# A minibinder interface on a DUF2147 protein from Chromatiaceae

The target, a DUF2147 domain-containing protein from Chromatiaceae: MMRRFRLLGILVLLVPLAAWSAEPSPVGFWLVQDGGAVVRLQEFGGVLNGRTVWMKESSYPSDDPEGRAGKPLLDDFNPNPALREHKRLGLQILSGFVPGDTPGVYSGGQVYNPRDGKTYSGTITLAGKDRLELRGYVVISLLGKTQTWTRVDPAKYGLKP

The starting design, a 91-residue minibinder: MSEEEIEEHIDTLLRAKDIVDNQDYDFVPGGPPDSPPPDPPTFDDFEDAGISPDTLAELDRAYREEGMEGVDDMAELRERIREFFRRLRAQ

Folding the sequences together gives this model.
Amino acid sequence: MMRRFRLLGILVLLVPLAAWSAEPSPVGFWLVQDGGAVVRLQEFGGVLNGRTVWMKESSYPSDDPEGRAGKPLLDDFNPNPALREHKRLGLQILSGFVPGDTPGVYSGGQVYNPRDGKTYSGTITLAGKDRLELRGYVVISLLGKTQTWTRVDPAKYGLKP
Amino acid sequence: MSEEEIEEHIDTLLRAKDIVDNQDYDFVPGGPPDSPPPDPPTFDDFEDAGISPDTLAELDRAYREEGMEGVDDMAELRERIREFFRRLRAQ
Repeated sequence: MMRRFRLLGILVLLVPLAAWSAEPSPVGFWLVQDGGAVVRLQEFGGVLNGRTVWMKESSYPSDDPEGRAGKPLLDDFNPNPALREHKRLGLQILSGFVPGDTPGVYSGGQVYNPRDGKTYSGTITLAGKDRLELRGYVVISLLGKTQTWTRVDPAKYGLKP
Repeated sequence: MSEEEIEEHIDTLLRAKDIVDNQDYDFVPGGPPDSPPPDPPTFDDFEDAGISPDTLAELDRAYREEGMEGVDDMAELRERIREFFRRLRAQ
């Protein structure tokens, strides 16, 4: 007379935590719309900032009217004279972006353009994992312009991750 | 606000966007230095074009309060701004 033991197997489903879909992150390396620069976005203390880490042309052109040909491009339009000797390469051009109310939107930031020395208000919107939209405005956010940036592999530009 | 006033606000939005889009300013650093880009539009440029600062402020309020940051489709912006003002009227 054989008694069968019924093992009620409790199937412990180990759902791997890696099954969590991470929301796209703005952190990384981004080619600007005209292809002239790569900007590295980094987050520190909940604040997203950006630096120019590569420029297609990082030196004054051969026909520079002020004789600066081949010298590094400087922040020479900066309204603060003490900052004008800084190179454009390595310059922080995005600052103060924080998560907005909508997922994938970062707001309250500033965009600095060293070509004119002006600062614009900014909003970043992720469009999937490999595109972002940078909106810049002066008057009100509704009346801005938007550029599309594309995520790039830093190795293609001789950059370290 | 009447339906006519709502559509006047939408027409103002379109005119203001046209001013921004027709100015060739650049806010993103890209290539090497050339002549500086043109200046961005100011409040005075809108006022000189006959665009009311009060209407701009109401449009900006609608944009911010409806959480439209990051919305760039003009057809969507217009429809959501219409809805905002219609809801305000019903209150």

The site combines a face of β-strands with neighbouring loops. The binder's helices gather around a mostly hydrophobic target loop running from Val138 to Leu143. A long binder loop lies across the strands, meeting target Tyr120, Gln147 and Trp149 and a polar stretch around target Arg115.

All structures and effects on binding described here come from computation, not experiment, and may be mistaken. Each candidate is built from the best design so far, the incumbent, and compared with it.

## The target's hydrophobic loop and its flank

Lys17Glu with Asp60Val is predicted to weaken binding greatly. In the starting design, binder Lys17 rests against target Leu143, close to the like charge of Arg135, while binder Asp60 contacts target Ile140 and hydrogen-bonds to Ser141. A glutamate might seem a better neighbour for arginine, but the candidate yields no reliable pose, and neither mutation can be blamed alone.

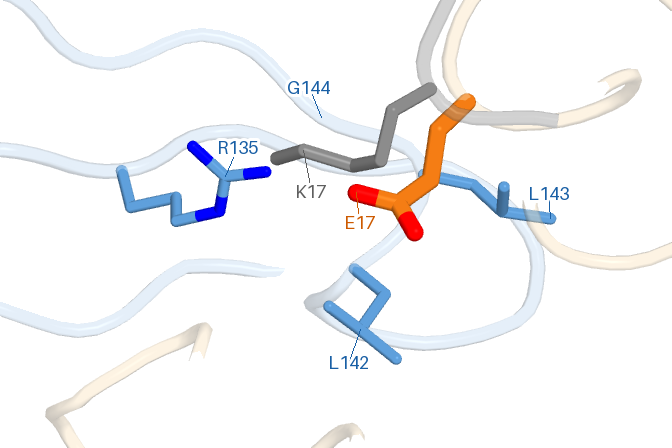
Lys17Glu beside target Arg135, Leu142 and Leu143, with the old side chain in gray, the new one in orange and target residues in blue. In every panel, a dashed line is a polar contact in that particular model; the discussion ignores those that don't recur across predictions.

Pairing Asp60Leu with Tyr63Met leaves predicted binding about the same. Binder Leu60 gives up the hydrogen bond to target Ser141 and lies against Val139 and Ile140. Binder position 63 shifts from target Ser141 and Leu142 to Ile140. New nonpolar packing may offset the losses, which include the contacts of binder Phe43 and Phe46 with target Val139. Neither mutation is kept.

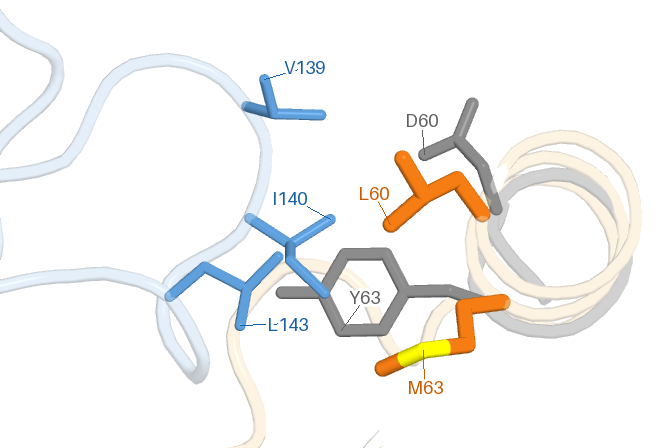
Asp60Leu and Tyr63Met near target Val139, Ile140 and Leu143, with the old binder laid onto the new pose.

The candidate carrying Lys17Glu and Leu56Tyr underperforms badly in silico. Binder Leu56 only grazes target Ile140 and Leu143, and the model cannot place the mutated binder with confidence. Since both candidates with Lys17Glu fare so poorly, suspicion falls on that mutation, though the contacts do not explain why.

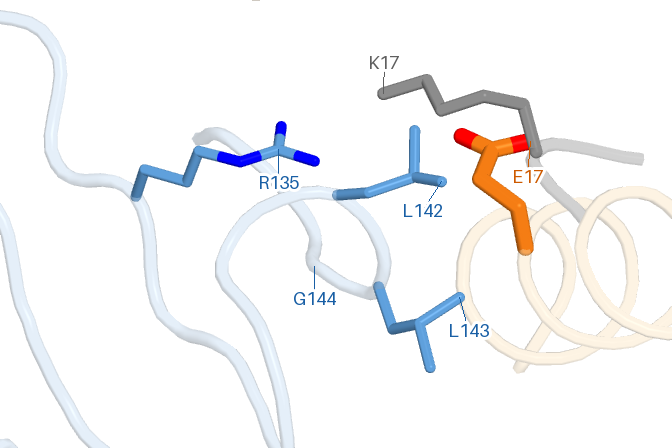
Lys17Glu with target Arg135, Leu142, Leu143 and Gly144.

## The strand face and target Arg115

With Phe27Thr and Gly31Asp, the modelled interface deteriorates. The ring of binder Phe27 spans target Tyr120, Leu134, Arg135, Gly136, Lys145 and Gln147, whereas the much smaller threonine reaches only target Val111. Binder position 31 stays at the fringe, near target Asp34 and Arg115, so lost aromatic packing is the likelier cause.

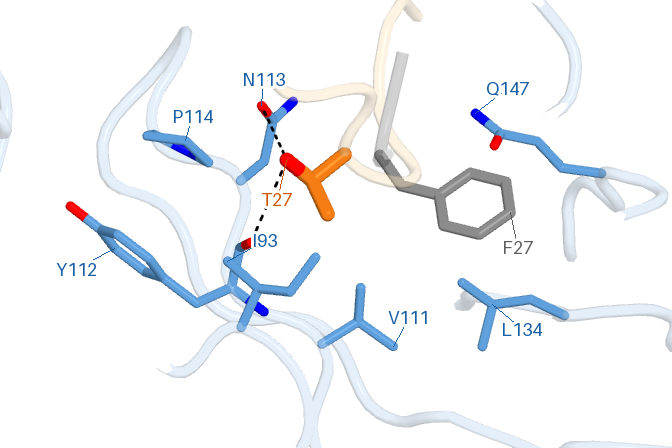
Phe27Thr among target Val111, Asn113, Leu134 and Gln147.

Pro33Asp plus Leu56Phe is level with the incumbent by the score. Binder position 33 leaves target Leu73 to form a salt bridge with Arg115, and binder Phe56 settles against target Val139 and Ile140. Meanwhile binder Tyr25 loses its packing against target Tyr120 and Lys145. Gains and losses may cancel, and the starting design stays.

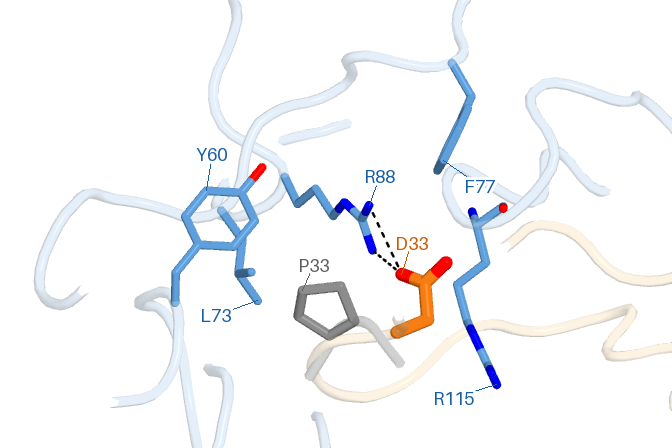
Pro33Asp with target Leu73, Phe77 and Arg115.

Phe27Arg together with Leu56Tyr is predicted to diminish binding. No dependable pose shows where the new side chains go. Arginine is large, but it puts a charge where binder Phe27 offers a flat nonpolar ring, near target Arg135 and Lys145. That mismatch is a plausible cost, although the tyrosine may contribute too.

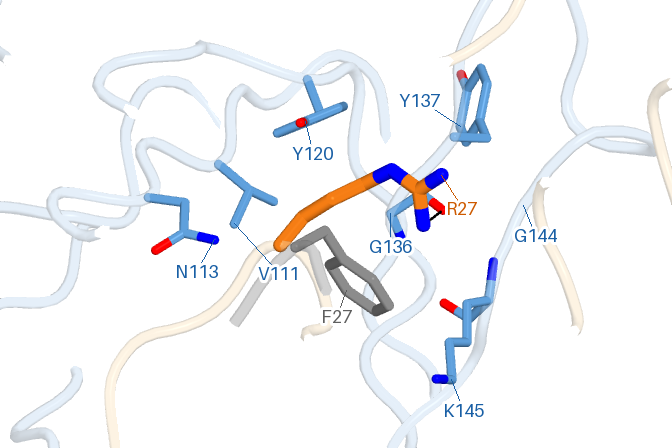
Phe27Arg near target Tyr120, Gly136 and Lys145.

Val28Pro and Tyr63Arg give a candidate that is far inferior by the score. In the incumbent, binder Val28 nestles against target Val32, Gln147 and Trp149, and binder Tyr63 covers target Ser141 and Leu142. Proline restricts the backbone and removes an amide hydrogen, while arginine brings charge to a greasy loop. Either could matter, but the new pose is too uncertain to tell.

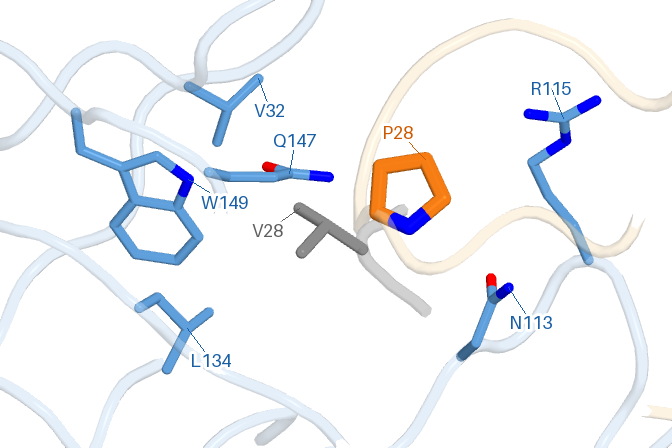
Val28Pro beside target Val32, Gln147 and Trp149.

## Helix packing and the binder's aspartates

Combining Leu13Gln with Asp72Asn is predicted to weaken binding. Binder Leu13, in helix 1, lies against target Leu142. Binder Asp72 forms a salt bridge with target Arg135 but also sits near the negative Glu133. The mutations make a hydrophobic contact polar and remove the charge behind both the attraction and the repulsion. Without a trustworthy pose, their effects cannot be traced.

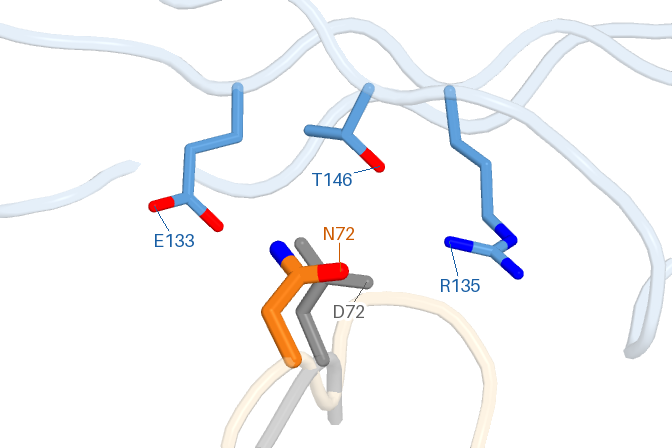
Asp72Asn near target Glu133, Arg135 and Thr146, with the variant laid onto the earlier design's pose.

The modelled interface deteriorates sharply under Leu13Arg and Phe27Gln. No convincing placement emerges. Both mutations swap a hydrophobic side chain for a polar one, the first facing target Leu142 and the second the strands around target Gly136. The candidate probably pays for disturbing helix and loop packing at once.

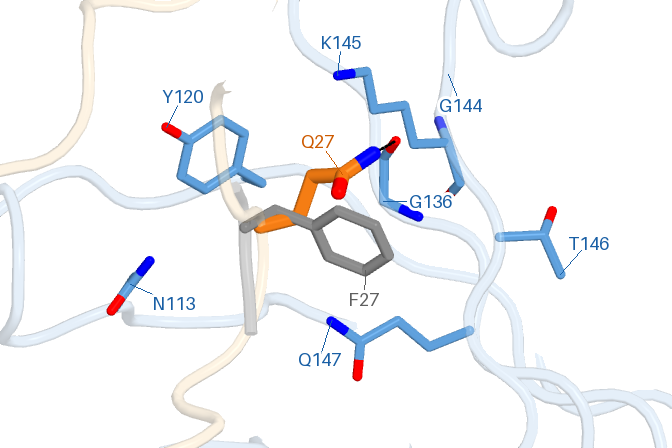
Phe27Gln among target Tyr120, Gly136, Lys145 and Gln147.

Asp26Val with Phe46Leu performs much like the incumbent in silico and is not carried forward. Binder Val26 retains the backbone hydrogen bond to target Asn113 but loses the salt bridge to Arg115 and the hydrogen bond to Gln147. Binder Leu46 holds target Val139 and lets go of Leu143. The lost side-chain contacts thus appear dispensable in this pairing, the polar ones perhaps because water competes for them.

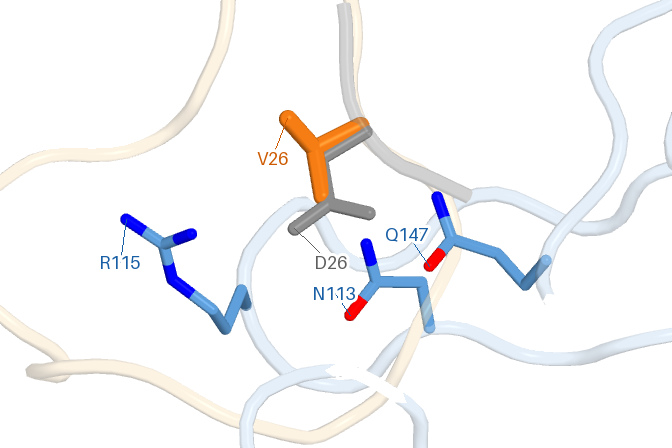
Asp26Val with target Asn113, Arg115 and Gln147.

Asp24Tyr and Asp60Trp are predicted to diminish binding severely. Binder Asp24 merely brushes target Lys145, whereas binder Asp60 sits directly against target Ile140 and Ser141. Tryptophan may be too bulky for a place that can accommodate leucine, but there is no reliable model of the complex to confirm this.

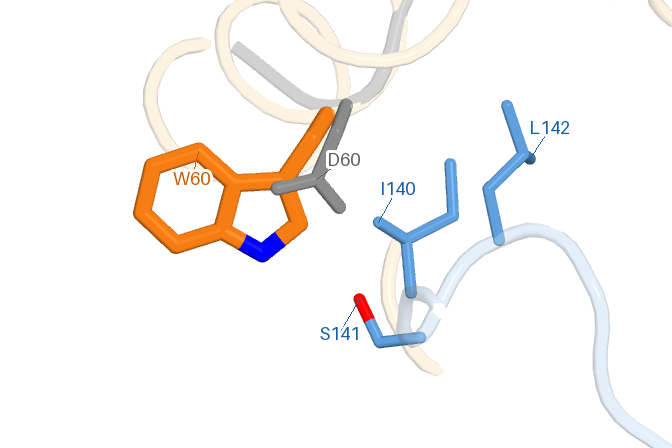
Asp60Trp near target Ile140, Ser141 and Leu142, with the variant superposed on the earlier design's pose.

## The target's Val32 patch and the margins

Val28Gln and Gly30Phe make no appreciable difference to the score. Binder Phe30 spreads over target Val32, Ala37, Val39, Thr52, Met55 and Ile93, where glycine makes hardly any contact. Binder Gln28 hydrogen-bonds to target Asp34, Gln147 and Asn113, but forfeits the valine's packing against target Val32 and Trp149. A gain at one position may mask a loss at the other. The incumbent is unchanged.

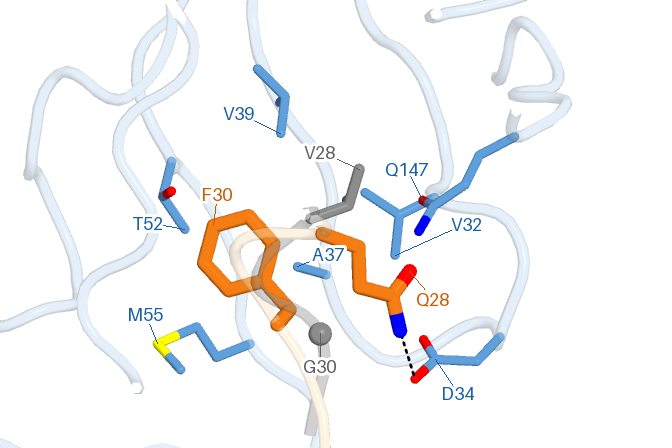
Gly30Phe and Val28Gln with target Val32, Asp34, Ala37, Val39, Thr52 and Gln147.

A candidate with Leu59Tyr and Glu69Lys underperforms in silico. Binder position 59 only skims target Leu142, before and after. Binder Glu69 has glancing contact with target Val105, Ser107 and Thr123, and the lysine finds no lasting partner. Binder Asp60 even adds a hydrogen bond to the backbone of target Ser141, so the contacts do not account for the result.

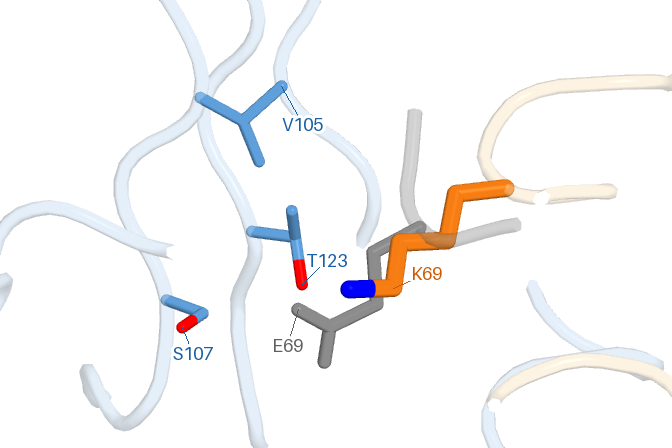
Glu69Lys near target Val105, Ser107 and Thr123.

Asp24Arg plus Leu56Ile is inferior by the score. Binder position 24 remains in marginal contact with target Lys145, while binder Ile56 sits more closely against target Ile140 and Leu143 than leucine does. Placing a positive charge near that lysine could be unfavorable, but the contacts offer no firm explanation.

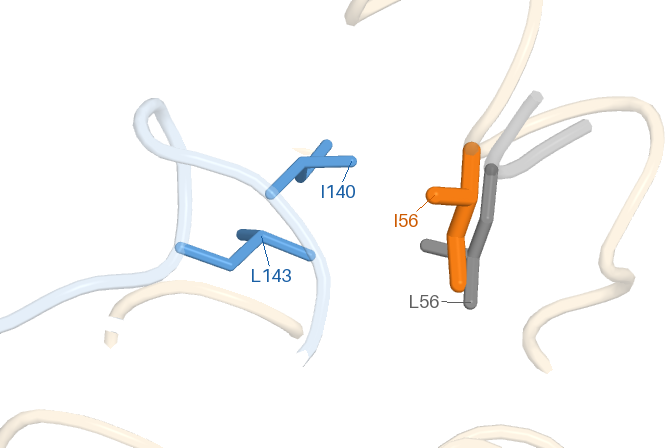
Leu56Ile against target Ile140 and Leu143.

## The binder's long loop and the helices beyond it

With Pro33Trp and Pro37Asp, the modelled interface holds steady, and neither is retained. Binder Trp33 keeps the contact with target Leu73 and extends to target Tyr60 and Pro61. Binder Asp37 gains a hydrogen bond to target Asn113 and a salt bridge with Arg115, but sets its charge beside target Asp116, which the proline simply leans on. That repulsion, and the loss of binder Val28's contact with target Val32, may absorb the gains.

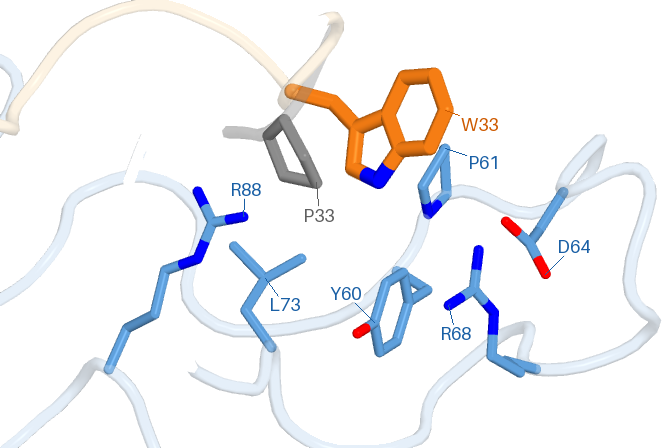
Pro33Trp beside target Tyr60, Pro61 and Leu73.

Leu59Gly with Asp60Thr is predicted to weaken binding drastically. Both lie in binder helix 3, facing target Ile140 to Leu142, and the candidate has no well-defined pose. Binder Leu59 scarcely meets the target, so the cause may be structural: glycine and β-branched threonine are poor helix formers. The hydrogen bond to target Ser141 may also suffer.

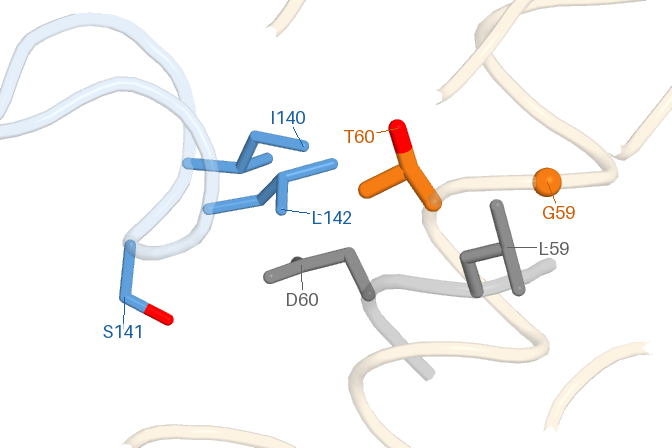
Asp60Thr and Leu59Gly with target Ile140, Ser141 and Leu142.

The candidate with Gly30Phe and Asp44Glu outperforms the incumbent in silico by a wide margin and takes its place. Binder Phe30 lies against target Val32 and Asp34 and makes a backbone hydrogen bond to Arg115. Binder position 44 has no stable target contact in either form. Elsewhere, binder Lys17 replaces Leu13 against target Leu142 and no longer sits close to target Arg135. The phenylalanine is the likelier source of the gain, which would suggest that Val28Gln offsets it in the earlier pairing, but an indirect effect of Asp44Glu cannot be excluded.

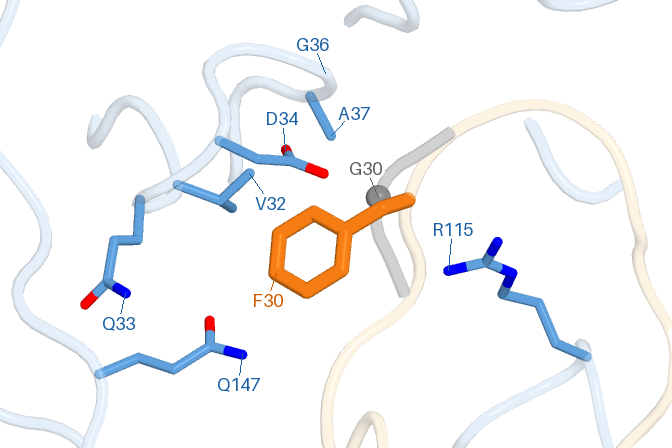
Gly30Phe near target Val32, Asp34 and Arg115.

Adding Gly31Asp and Pro40Leu to this new incumbent is predicted to boost binding, and both are kept. Binder Leu40 reaches target Tyr120 as well as Val138, where the incumbent's proline meets only Val138. Binder Phe30 gains target Thr52, and binder Tyr25 hydrogen-bonds to target Asn113 and Asp116, although binder Asp21 and Asp26 lose backbone hydrogen bonds. Binder Asp31 replaces a loosely engaged glycine and sits near the like charge of target Asp34. Better packing and a resettled loop may outweigh that repulsion, but neither mutation is tested alone.

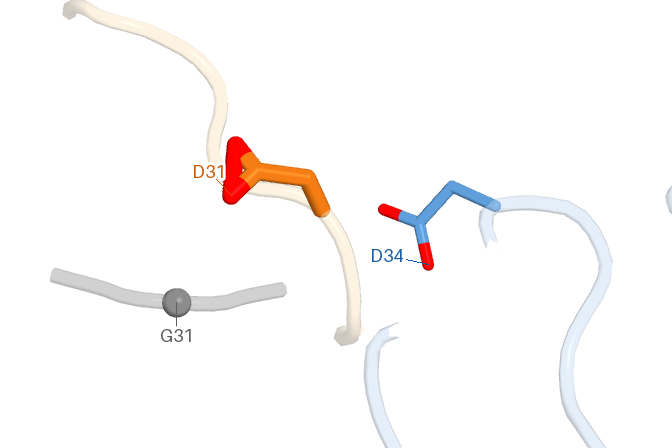
Gly31Asp beside target Asp34, with the old binder laid onto the new pose.

## The interface as a whole

The best design carries Gly30Phe, Gly31Asp, Pro40Leu and Asp44Glu, and is far superior to the start by the score. Its sequence is: MSEEEIEEHIDTLLRAKDIVDNQDYDFVPFDPPDSPPPDLPTFEDFEDAGISPDTLAELDRAYREEGMEGVDDMAELRERIREFFRRLRAQ

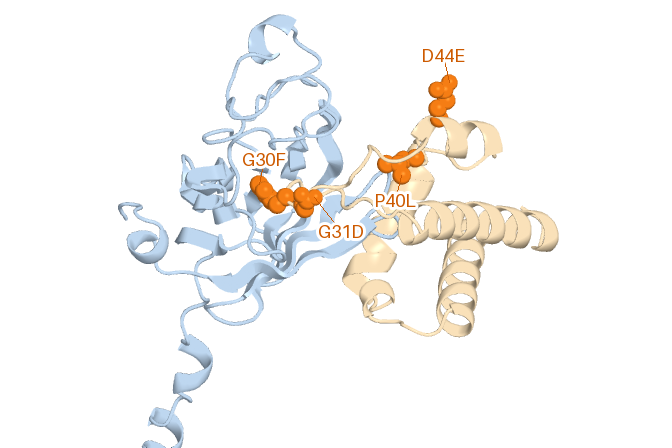
The whole final complex, with the target in pale blue, the binder in pale orange and the side chains that differ from the start as orange spheres.

The predictions favor a binder that lays hydrophobic side chains from its long loop across the target's strands. Binder position 27 suits an aromatic ring against target Tyr120 and Gly136, and position 28 a compact nonpolar residue against target Leu134 and Trp149. In the best design, binder Phe30 covers target Val32, Ala37, Val39, Thr52 and Ile93, and binder Leu40 bridges target Tyr120 and Val138. The evidence for each preference comes from paired mutations.

Around the target's hydrophobic loop, the favored arrangement is a largely nonpolar cradle that includes binder Ala16, Val20, Phe43, Phe46, Leu56 and Tyr63. Binder Lys17 adds packing against target Leu142, and binder Asp60 hydrogen-bonds to target Ser141, though Asp60Leu is tolerated alongside Tyr63Met.

The predictions disfavor candidates with polar replacements at binder positions 13 or 27, glutamate at 17, proline at 28, tyrosine at 56, tryptophan at 60, or poor helix formers in helix 3. Candidates that add or remove a salt bridge to target Arg115 score about the same, so covering the nonpolar patches is expected to do more for binding than adding charge pairs.